Side-chain swaps in a nanobody against a Desulfonatronospira response regulator

Our target was a response regulator receiver protein from Desulfonatronospira, or possibly one domain of it: MTTSQVLFISTEDHDEQVQNMLVDYGVQVTKISSMQELKEPETKGEYSIVFLDLDLPCVSNNSIYWLRKMTGQAWIIGLSSKRYHPELKESMRSDIFAVLGKPAHSRELQYCLHSLFDLQDG

Our starting nanobody, numbered sequentially along the chain, was this: QVQLQESGGGLVQAGGSLRLSCAASGSNSVPFNMGWYRQAPGKLRELVAAIDLLGNTNYADSVKGRFTISRDNAKNTVYLQMNSLKAEDTAVYYCNALAAVGSNRVEYWGQGTQVTVSS

In silico complex, binder last:
């Protein structure tokens, strides 16, 4: 079984709950504080899933498009203090798989992960 | 693979209401985003409303407060409740879905349903 590479982009400790839940899926998790860190050799590469804190100031439709390209077309799951993002409507349409609240509800996270991991098996 | 069937279009007087439905069927893929676009004569197709797998929504500025998108995941169906309709809302409304197929994002379109708002 191939270990999935998961990337977490956040400056906050509030994502610990999501990371703890990911342990149950046996994935490898890398955490960085900004998208710019993806230029560094130790973080550069392909990822299956990116958890992106949408409250970060650099987040925009353009930066999300860049993120998807730099990660090998990873599935992006947003983390947000709010559930409504009119400024990101293009990304919410095509680049973001789903948006979770902060803290993430465990059943919503499980639903997202089951949907994505089933696609990888198929 | 995914087939989208719209219903609910028609003729309505300004100030009236209309409810569009779009059912997705016929696939082993999972639509993670569904929504509505519209195209009026002489204009570019524009996003009206979209909703993700968890119910997060986005709206065009021109319909915010008047239109509501909702989703029934058990039926794989998306709805657009259109209230306070204006002549400017006259267009063909297209259902749209994005599905994850392996690592690819695949886009599907319905045939469209005409909405006509008379003054």
């Amino acid at each position: 079984m191939t270990t999935s590479q998961v990337l977490f982009i956040s400056t906050e400790d509030h994502d610990e709950q999501v990371q703890n839940m990911l342990v149950d899926y046996g994935v490898q998790v890398t955490k960085i504080s900004s998208m710019q860190e993806l230029k560094e050799p130790e973080t550069k590469g392909e990822y299956s899933i990116v958890f992106l804190d949408l409250d970060l100031p650099c987040v925009s439709n353009n930066s999300i498009y860049w993120l998807r390209k730099m990660t090998g077309q990873a599935w992006i799951i947003g983390l947000s203090s709010k559930r409504y993002h009119p400024e990101l409507k293009e990304s919410m349409r095509s680049d973001i798989f789903a948006v979770l609240g902060k803290p993430a509800h465990s059943r919503e996270l499980q639903y997202c992960l089951h949907s994505l991991f089933d696609l990888q098996d198929g | 693979q995914v087939q989208l069937q719209e219903s609910g279009g028609g003729l309505v007087q300004a100030g009236g209401s209309l409810r569009l439905s779009c059912a997705a069927s016929g696939s082993n893929s999972v639509p993670f985003n569904m929504g509505w676009y519209r195209q009026a004569p002489g204009k570019l197709r524009e996003l009206v409303a979209a909703i993700d797998l968890l119910g997060n929504t986005n709206y065009a500025d021109s319909v915010k407060g008047r239109f509501t998108i909702s989703r029934d995941n058990a039926k794989n169906t998306v709805y657009l409740q259109m209230n306070s309709l204006k002549a400017e809302d006259t267009a063909v409304y297209y259902c749209n879905a994005l599905a994850a197929v392996g690592s690819n994002r695949v886009e599907y379109w319905g045939q469209g349903t005409q909405v006509t708002v008379s003054s």

Every structure and binding verdict here came from modelling the interface, and none was measured.

The first design was N56Y, in the binder's CDR2, where asparagine had hydrogen-bonded to target R83 and the backbone of target V99. With N56Y installed, the nanobody was predicted to be a superior binder. The tyrosine lay against target R83, M92 and V99 and bonded to the target backbone from K82 to Y84. Its ring probably helped by covering more surface while still offering a polar tip. This became the reference, the design to build on and compare against.

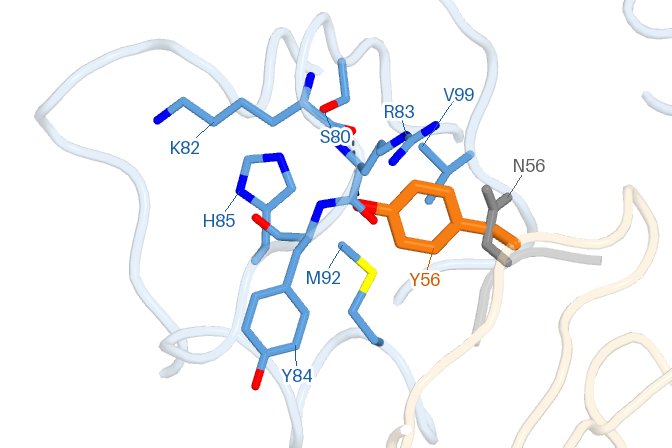
N56Y, with the old side chain in gray, the new one in orange, and target residues including R83, M92 and V99 in blue. The close-ups each come from a single predicted structure, whose polar contacts are dashed; only those that persist from model to model count as bonds in the text.

Next came L98Y+S103R, both in CDR3. The leucine had rested on target R93 and S94, and the serine had only grazed target W75. In silico, affinity improved over the reference. Y98 kept the same partners, R103 made only glancing contacts, and binder V30 settled against target F97 and L119. A subtle reseating may have helped, but neither swap could be credited alone. Both were carried into the new reference.

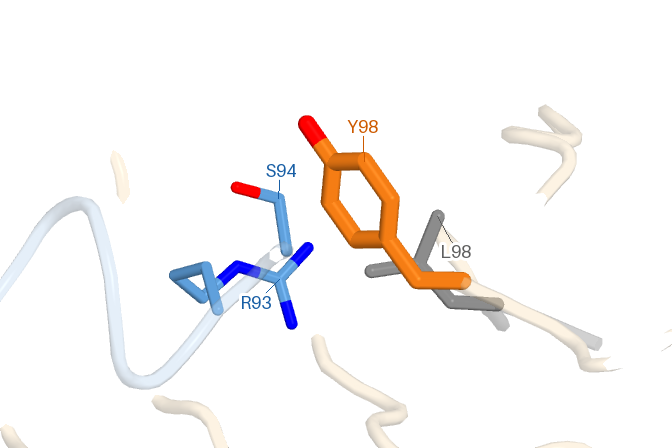
L98Y beside target R93 and S94.

Then we had N104S, at a CDR3 asparagine that just brushed target W75. Here the prediction was binding just like that of the reference. Serine was equally peripheral, so there was presumably little to gain or lose. The reference kept its asparagine.

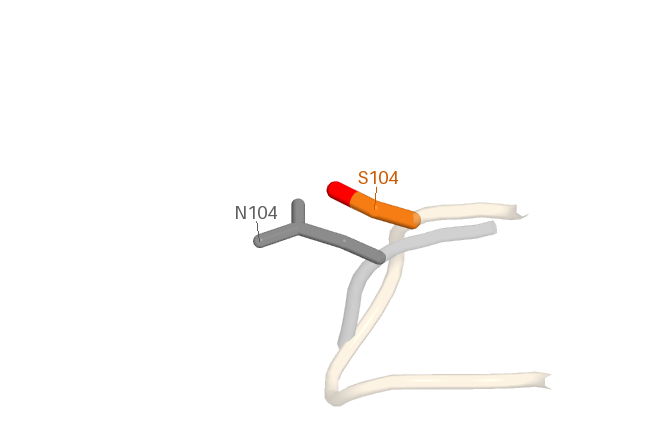
N104S, with no target residue close enough to draw.

F32D+R105S changed two loops. In CDR1, F32 had nestled among target W75, S94, I96 and F97. In CDR3, R105 had leaned on target W75 and the like-charged R68, and bonded to the target's S94 backbone. This variant probably bound far worse, the model said. D32 retained only target F97, and S105 touched target W75 and S94 without the backbone bond. Putting a charge in an aromatic patch was a plausible cost, though either swap could have contributed. We kept neither.

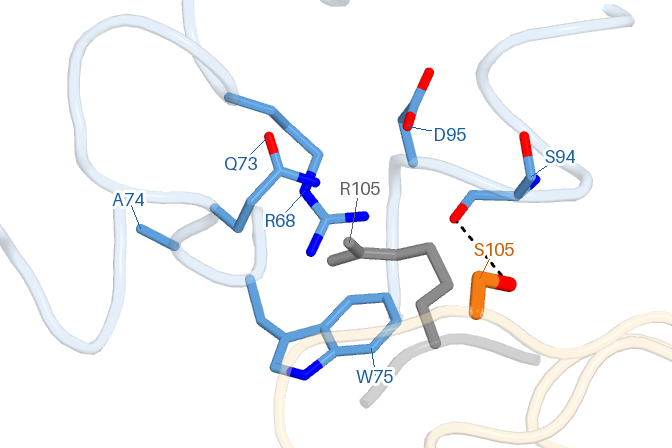
R105S near target R68, W75 and S94.

N33H+R105N replaced that same arginine, along with a CDR1 asparagine that had bonded to target R93 and the backbone of target M92. With this pair installed, the nanobody was expected to be a superior binder. H33 simply rested on target R93. N105 kept the target W75 contact and S94 backbone bond, and added hydrogen bonds to target R68 and D95. Nearby, binder G102 and R103 gained bonds too. Trading charge repulsion for hydrogen bonding was an appealing explanation, although the histidine's share was unknown. The pair entered the reference.

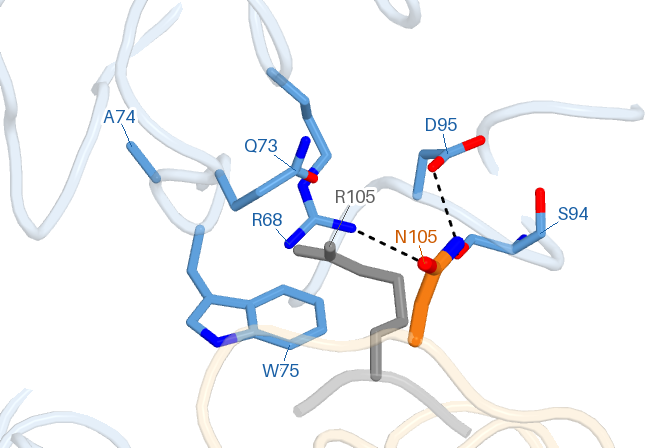
R105N among target R68, W75, S94 and D95.

In S29T+L53S, the CDR1 serine had been skimming target L119, while the CDR2 leucine had sat against target F97 and Y111. Computed affinity declined steeply relative to the reference. T29 found no lasting partner, and S53 touched only target Y111. Binder A100 also lost target F97. Stripping hydrophobic cover from that ring seemed the likelier cause, but the swaps were not separated. The reference stood.

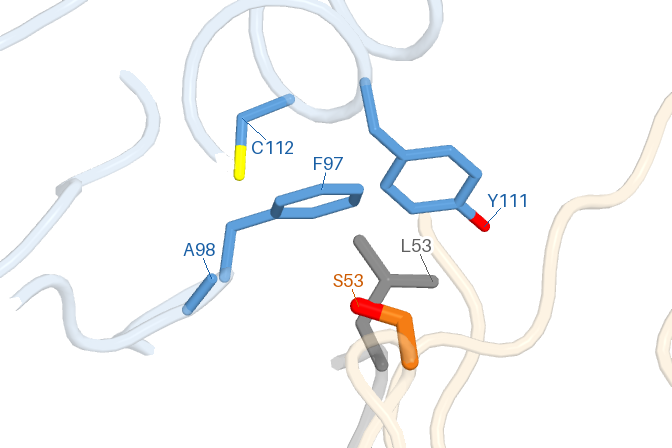
L53S beside target F97 and Y111.

N96W+R103S altered two CDR3 residues. N96 had hydrogen-bonded to target R93. R103 by now bonded to the backbone of target Y47 and G72, lay along target Q73, and used its own backbone to bond to target R68. The pair was predicted to bind much more loosely, and was dropped. The model could not place this binder reliably, so there were no new contacts to read. Tryptophan may have been too bulky for a small polar site.

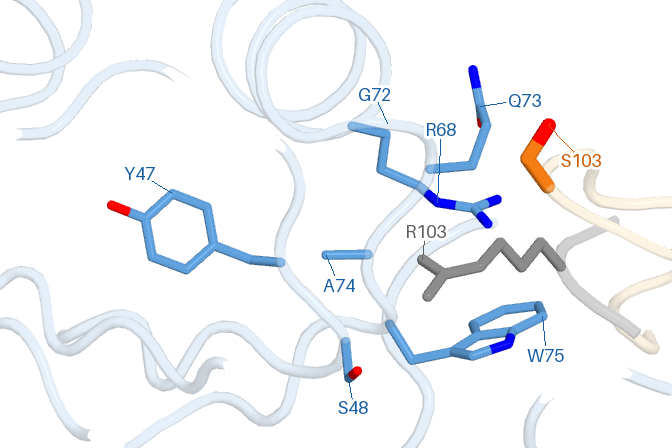
R103S laid onto the reference pose, near target Y47, R68, G72 and Q73.

L54F enlarged a CDR2 leucine that had touched target A98, E108 and C112. By the prediction, this variant bound far worse. Yet phenylalanine kept those partners and added target L100 and Y111. Elsewhere, binder V30 lost target L119, and binder Y98 took over N96's bond to target R93. Perhaps the rigid ring nudged the whole binder out of register, so that touching more residues did not mean fitting better. Leucine stayed.

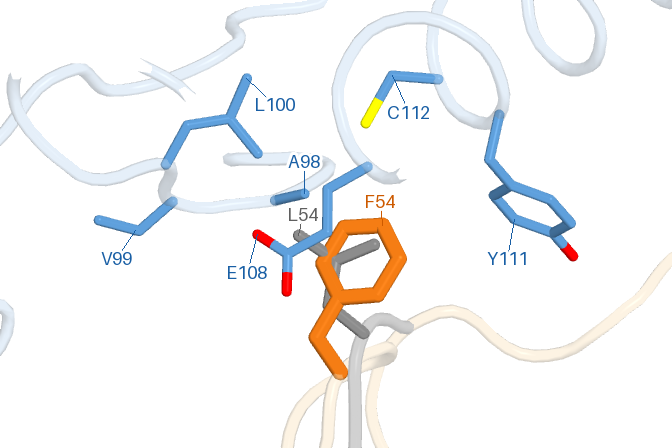
L54F among target A98, L100, E108, Y111 and C112.

R103S then appeared by itself, removing the arginine that reached the backbone of target Y47 and G72. With R103S installed, the nanobody was predicted to be an inferior binder. Serine merely skirted target R68, Q73 and W75, apparently too short to reach those backbone partners, so arginine stayed. This loss was smaller than that of N96W+R103S, suggesting that the tryptophan had done harm of its own.

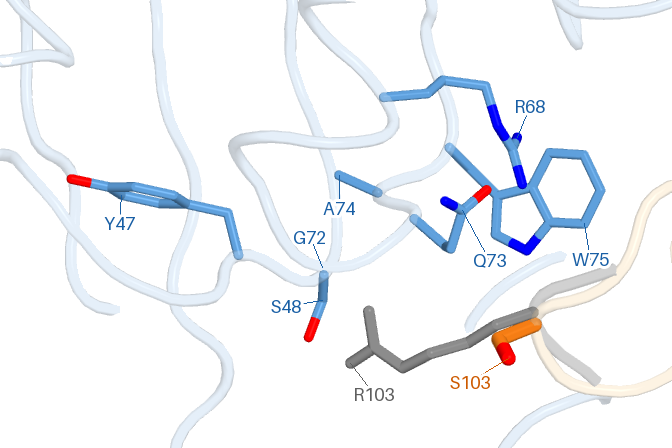
R103S near target Y47, G72, Q73 and W75.

N96P+A100I changed the CDR3 asparagine bonded to target R93 and an alanine tucked against target W75 and F97. In silico, affinity fell far below the reference. No dependable binding arrangement emerged. Proline lacks a backbone hydrogen-bond donor and might have distorted the base of the loop, while branched isoleucine might have crowded the rings. We could not tell which mattered, and neither was kept.

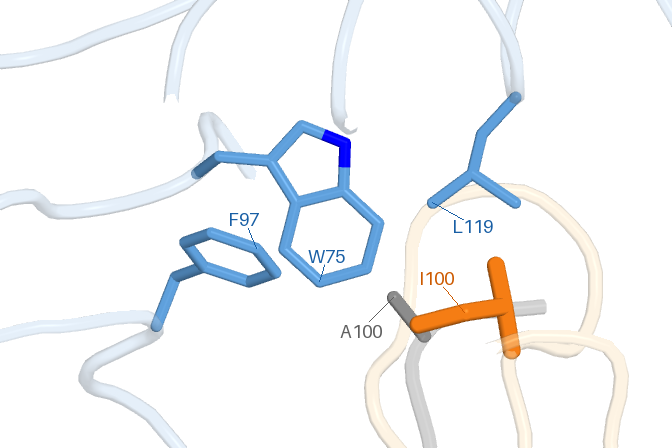
A100I beside target W75, F97 and L119.

A100Y put an aromatic ring in place of that alanine beside target W75 and F97. It was expected to bind just like the reference. Tyrosine kept both partners and bonded to the backbone of target D95, but binder F32 lost target W75 and binder L54 lost target C112. Gains and losses seemed to cancel, and the reference retained alanine.

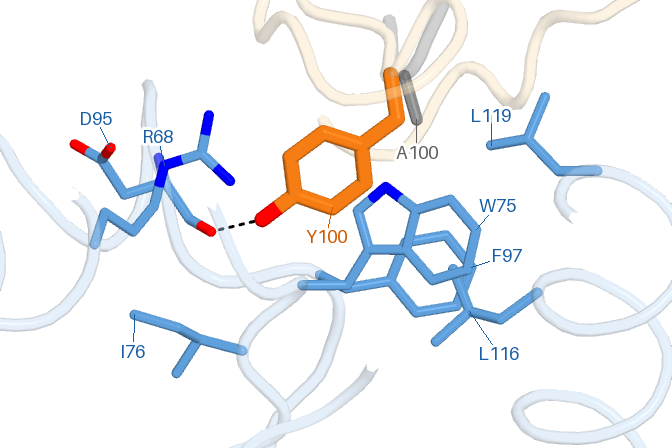
A100Y among target W75, D95 and F97.

V30I+R103S lengthened the CDR1 valine lying on target F97 and L119, and removed the arginine reaching target Y47 and G72. The modelled variant bound far worse. I30 kept valine's partners and added target S115, while S103 held only the backbone bond to target R68. Since the drop exceeded that of R103S alone, isoleucine probably added a cost, though its contacts did not reveal why. The reference was unchanged.

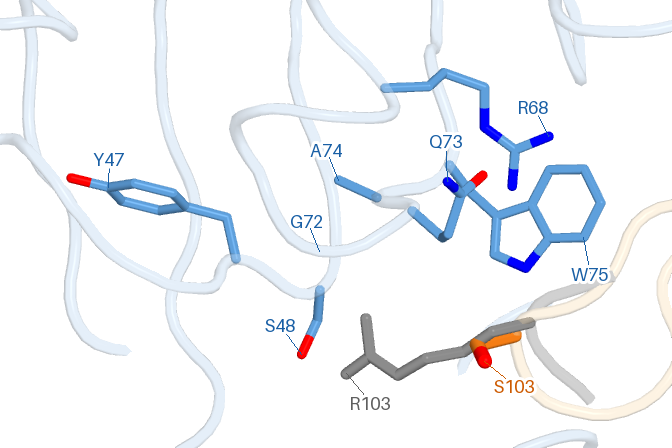
R103S with target Y47, R68, G72 and Q73.

Y98P replaced the CDR3 tyrosine resting on target R93 and S94. With Y98P installed, the nanobody was predicted to be a greatly inferior binder, and its position on the target became uncertain. Both leucine and tyrosine had covered this spot, whereas proline probably offered too little reach and constrained the loop's backbone. Tyrosine remained.

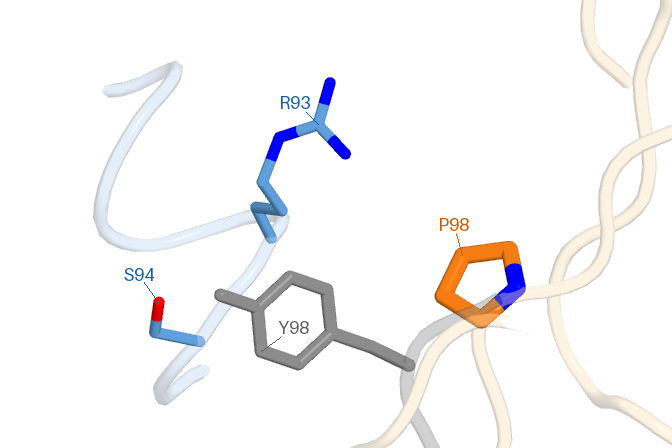
Y98P next to target R93 and S94.

V30A+D52H shortened the valine on target F97 and L119 and replaced a CDR2 aspartate that formed a salt bridge with target R83. Computed affinity declined relative to the reference. A30 only brushed target Y111. H52 lost the salt bridge, instead contacting target M92, I96 and F97 and bonding to the backbone there. Those gains apparently did not repay the lost charge pair and hydrophobic contact, though the blame could not be divided. Both swaps were left behind.

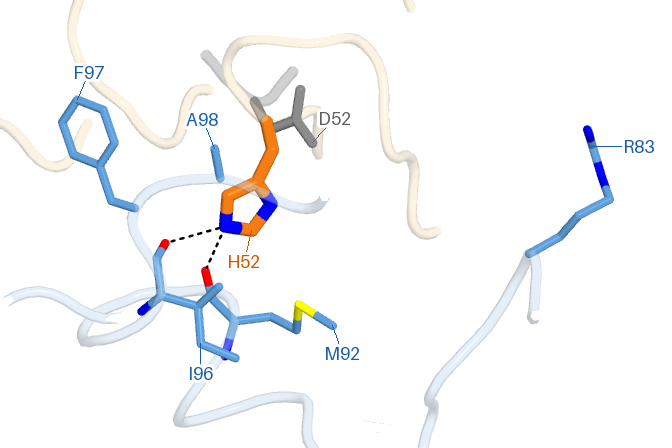
D52H among target R83, M92, I96 and F97.

G102L+R103S changed neighbours in CDR3, the glycine whose backbone bonded to target W75 and the arginine reaching target Y47 and G72. The prediction was much looser binding, with no trustworthy placement. That went beyond R103S alone, so the loop may have needed glycine's small size or flexibility to approach the target. The reference held.

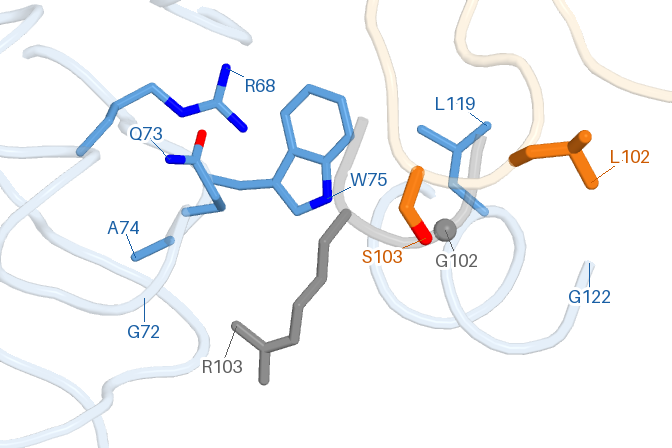
G102L+R103S near target R68, G72, Q73 and W75.

A100W returned to the alanine against target W75 and F97. This variant bound far worse, according to the model. Tryptophan added target R68 and L119, but binder F32 lost target W75, and binder V30 lost target F97 and L119. Tyrosine had been tolerated without dislodging V30, so the broader indole probably exceeded the available room. Alanine stayed.

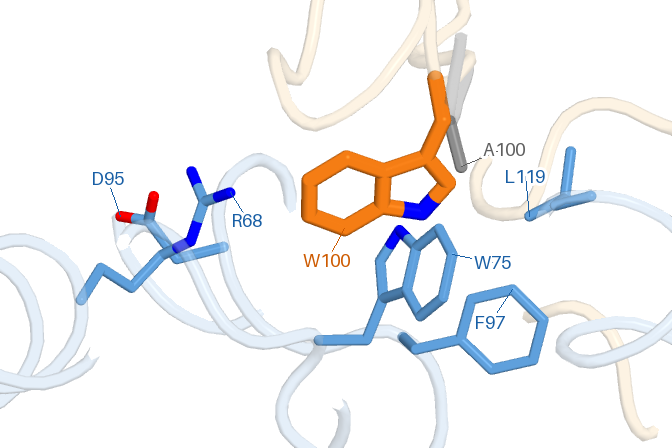
A100W among target R68, W75, F97 and L119.

F32M+E107F replaced the CDR1 ring set among target W75, S94, I96 and F97, and a CDR3 glutamate that formed a salt bridge with target R93. With these installed, the nanobody was expected to be a much inferior binder. The model settled on no convincing complex. Losing either the flat aromatic surface or the charge pair could have been responsible, and neither swap was adopted.

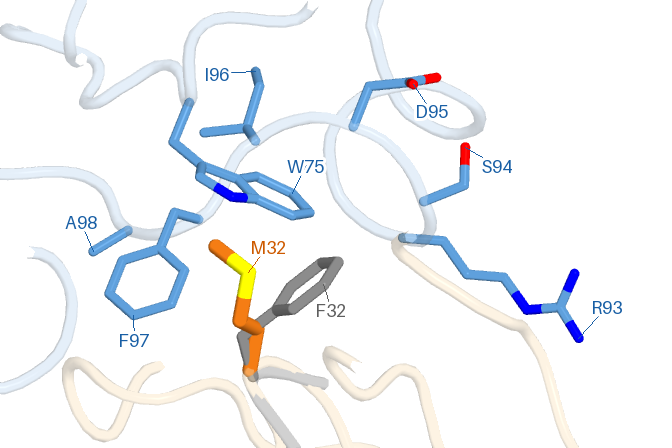
F32M laid onto the reference pose, near target W75, S94, I96 and F97.

L54S+A100S put serines in place of the leucine on target A98, E108 and C112 and the alanine on target W75 and F97. In silico, affinity dropped sharply from the reference. S54 bonded to the backbone of target V99 but lost target A98 and C112. S100 bonded to target W75, while binder F32 and G102 lost their hold on that residue. The new polar contacts seemed poor compensation for the pair's disruption, and the reference stood.

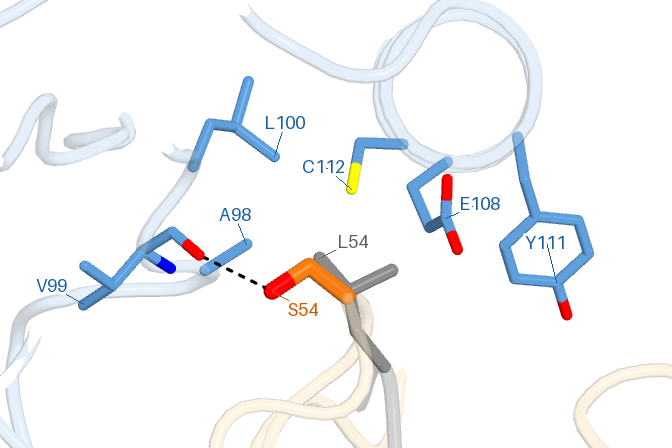
L54S near target A98, V99, E108 and C112.

The best design overall was therefore N33H+N56Y+L98Y+S103R+R105N, with a confidently modelled interface and far better predicted binding than the start: QVQLQESGGGLVQAGGSLRLSCAASGSNSVPFHMGWYRQAPGKLRELVAAIDLLGYTNYADSVKGRFTISRDNAKNTVYLQMNSLKAEDTAVYYCNAYAAVGRNNVEYWGQGTQVTVSS

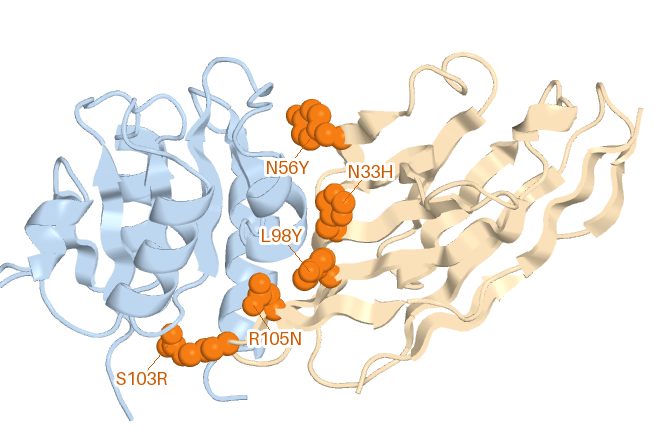
The whole final complex, with the target in pale blue, the binder in pale orange, and side chains that differ from the start as orange spheres.

So what did this target want? The predictions favored closely fitted hydrophobic cover over target W75, F97 and the neighbouring helices, supplied by binder V30, F32, L53, L54 and A100. Leucine suited position 54 better than phenylalanine, and position 100 accepted alanine or tyrosine but not tryptophan.

Around that patch, they favored partners for the target's arginines, though much of this evidence came from paired swaps. Target R83 met an acid at binder 52 and a tyrosine at 56. Target R93 met an acid at binder 107, hydrogen bonds from binder Y37 and N96, and the rings of binder H33 and Y98. Target R68 met a neutral amide at binder 105. The CDR3 tip did best with glycine at 102 and a long arginine at 103, while 104 accepted either asparagine or serine.

The predictions argued against proline at binder 98 and, less directly, against proline or bulk at 96 and small polar residues in the hydrophobic patch. Above all, they disfavored larger side chains that gained contacts by displacing their neighbours.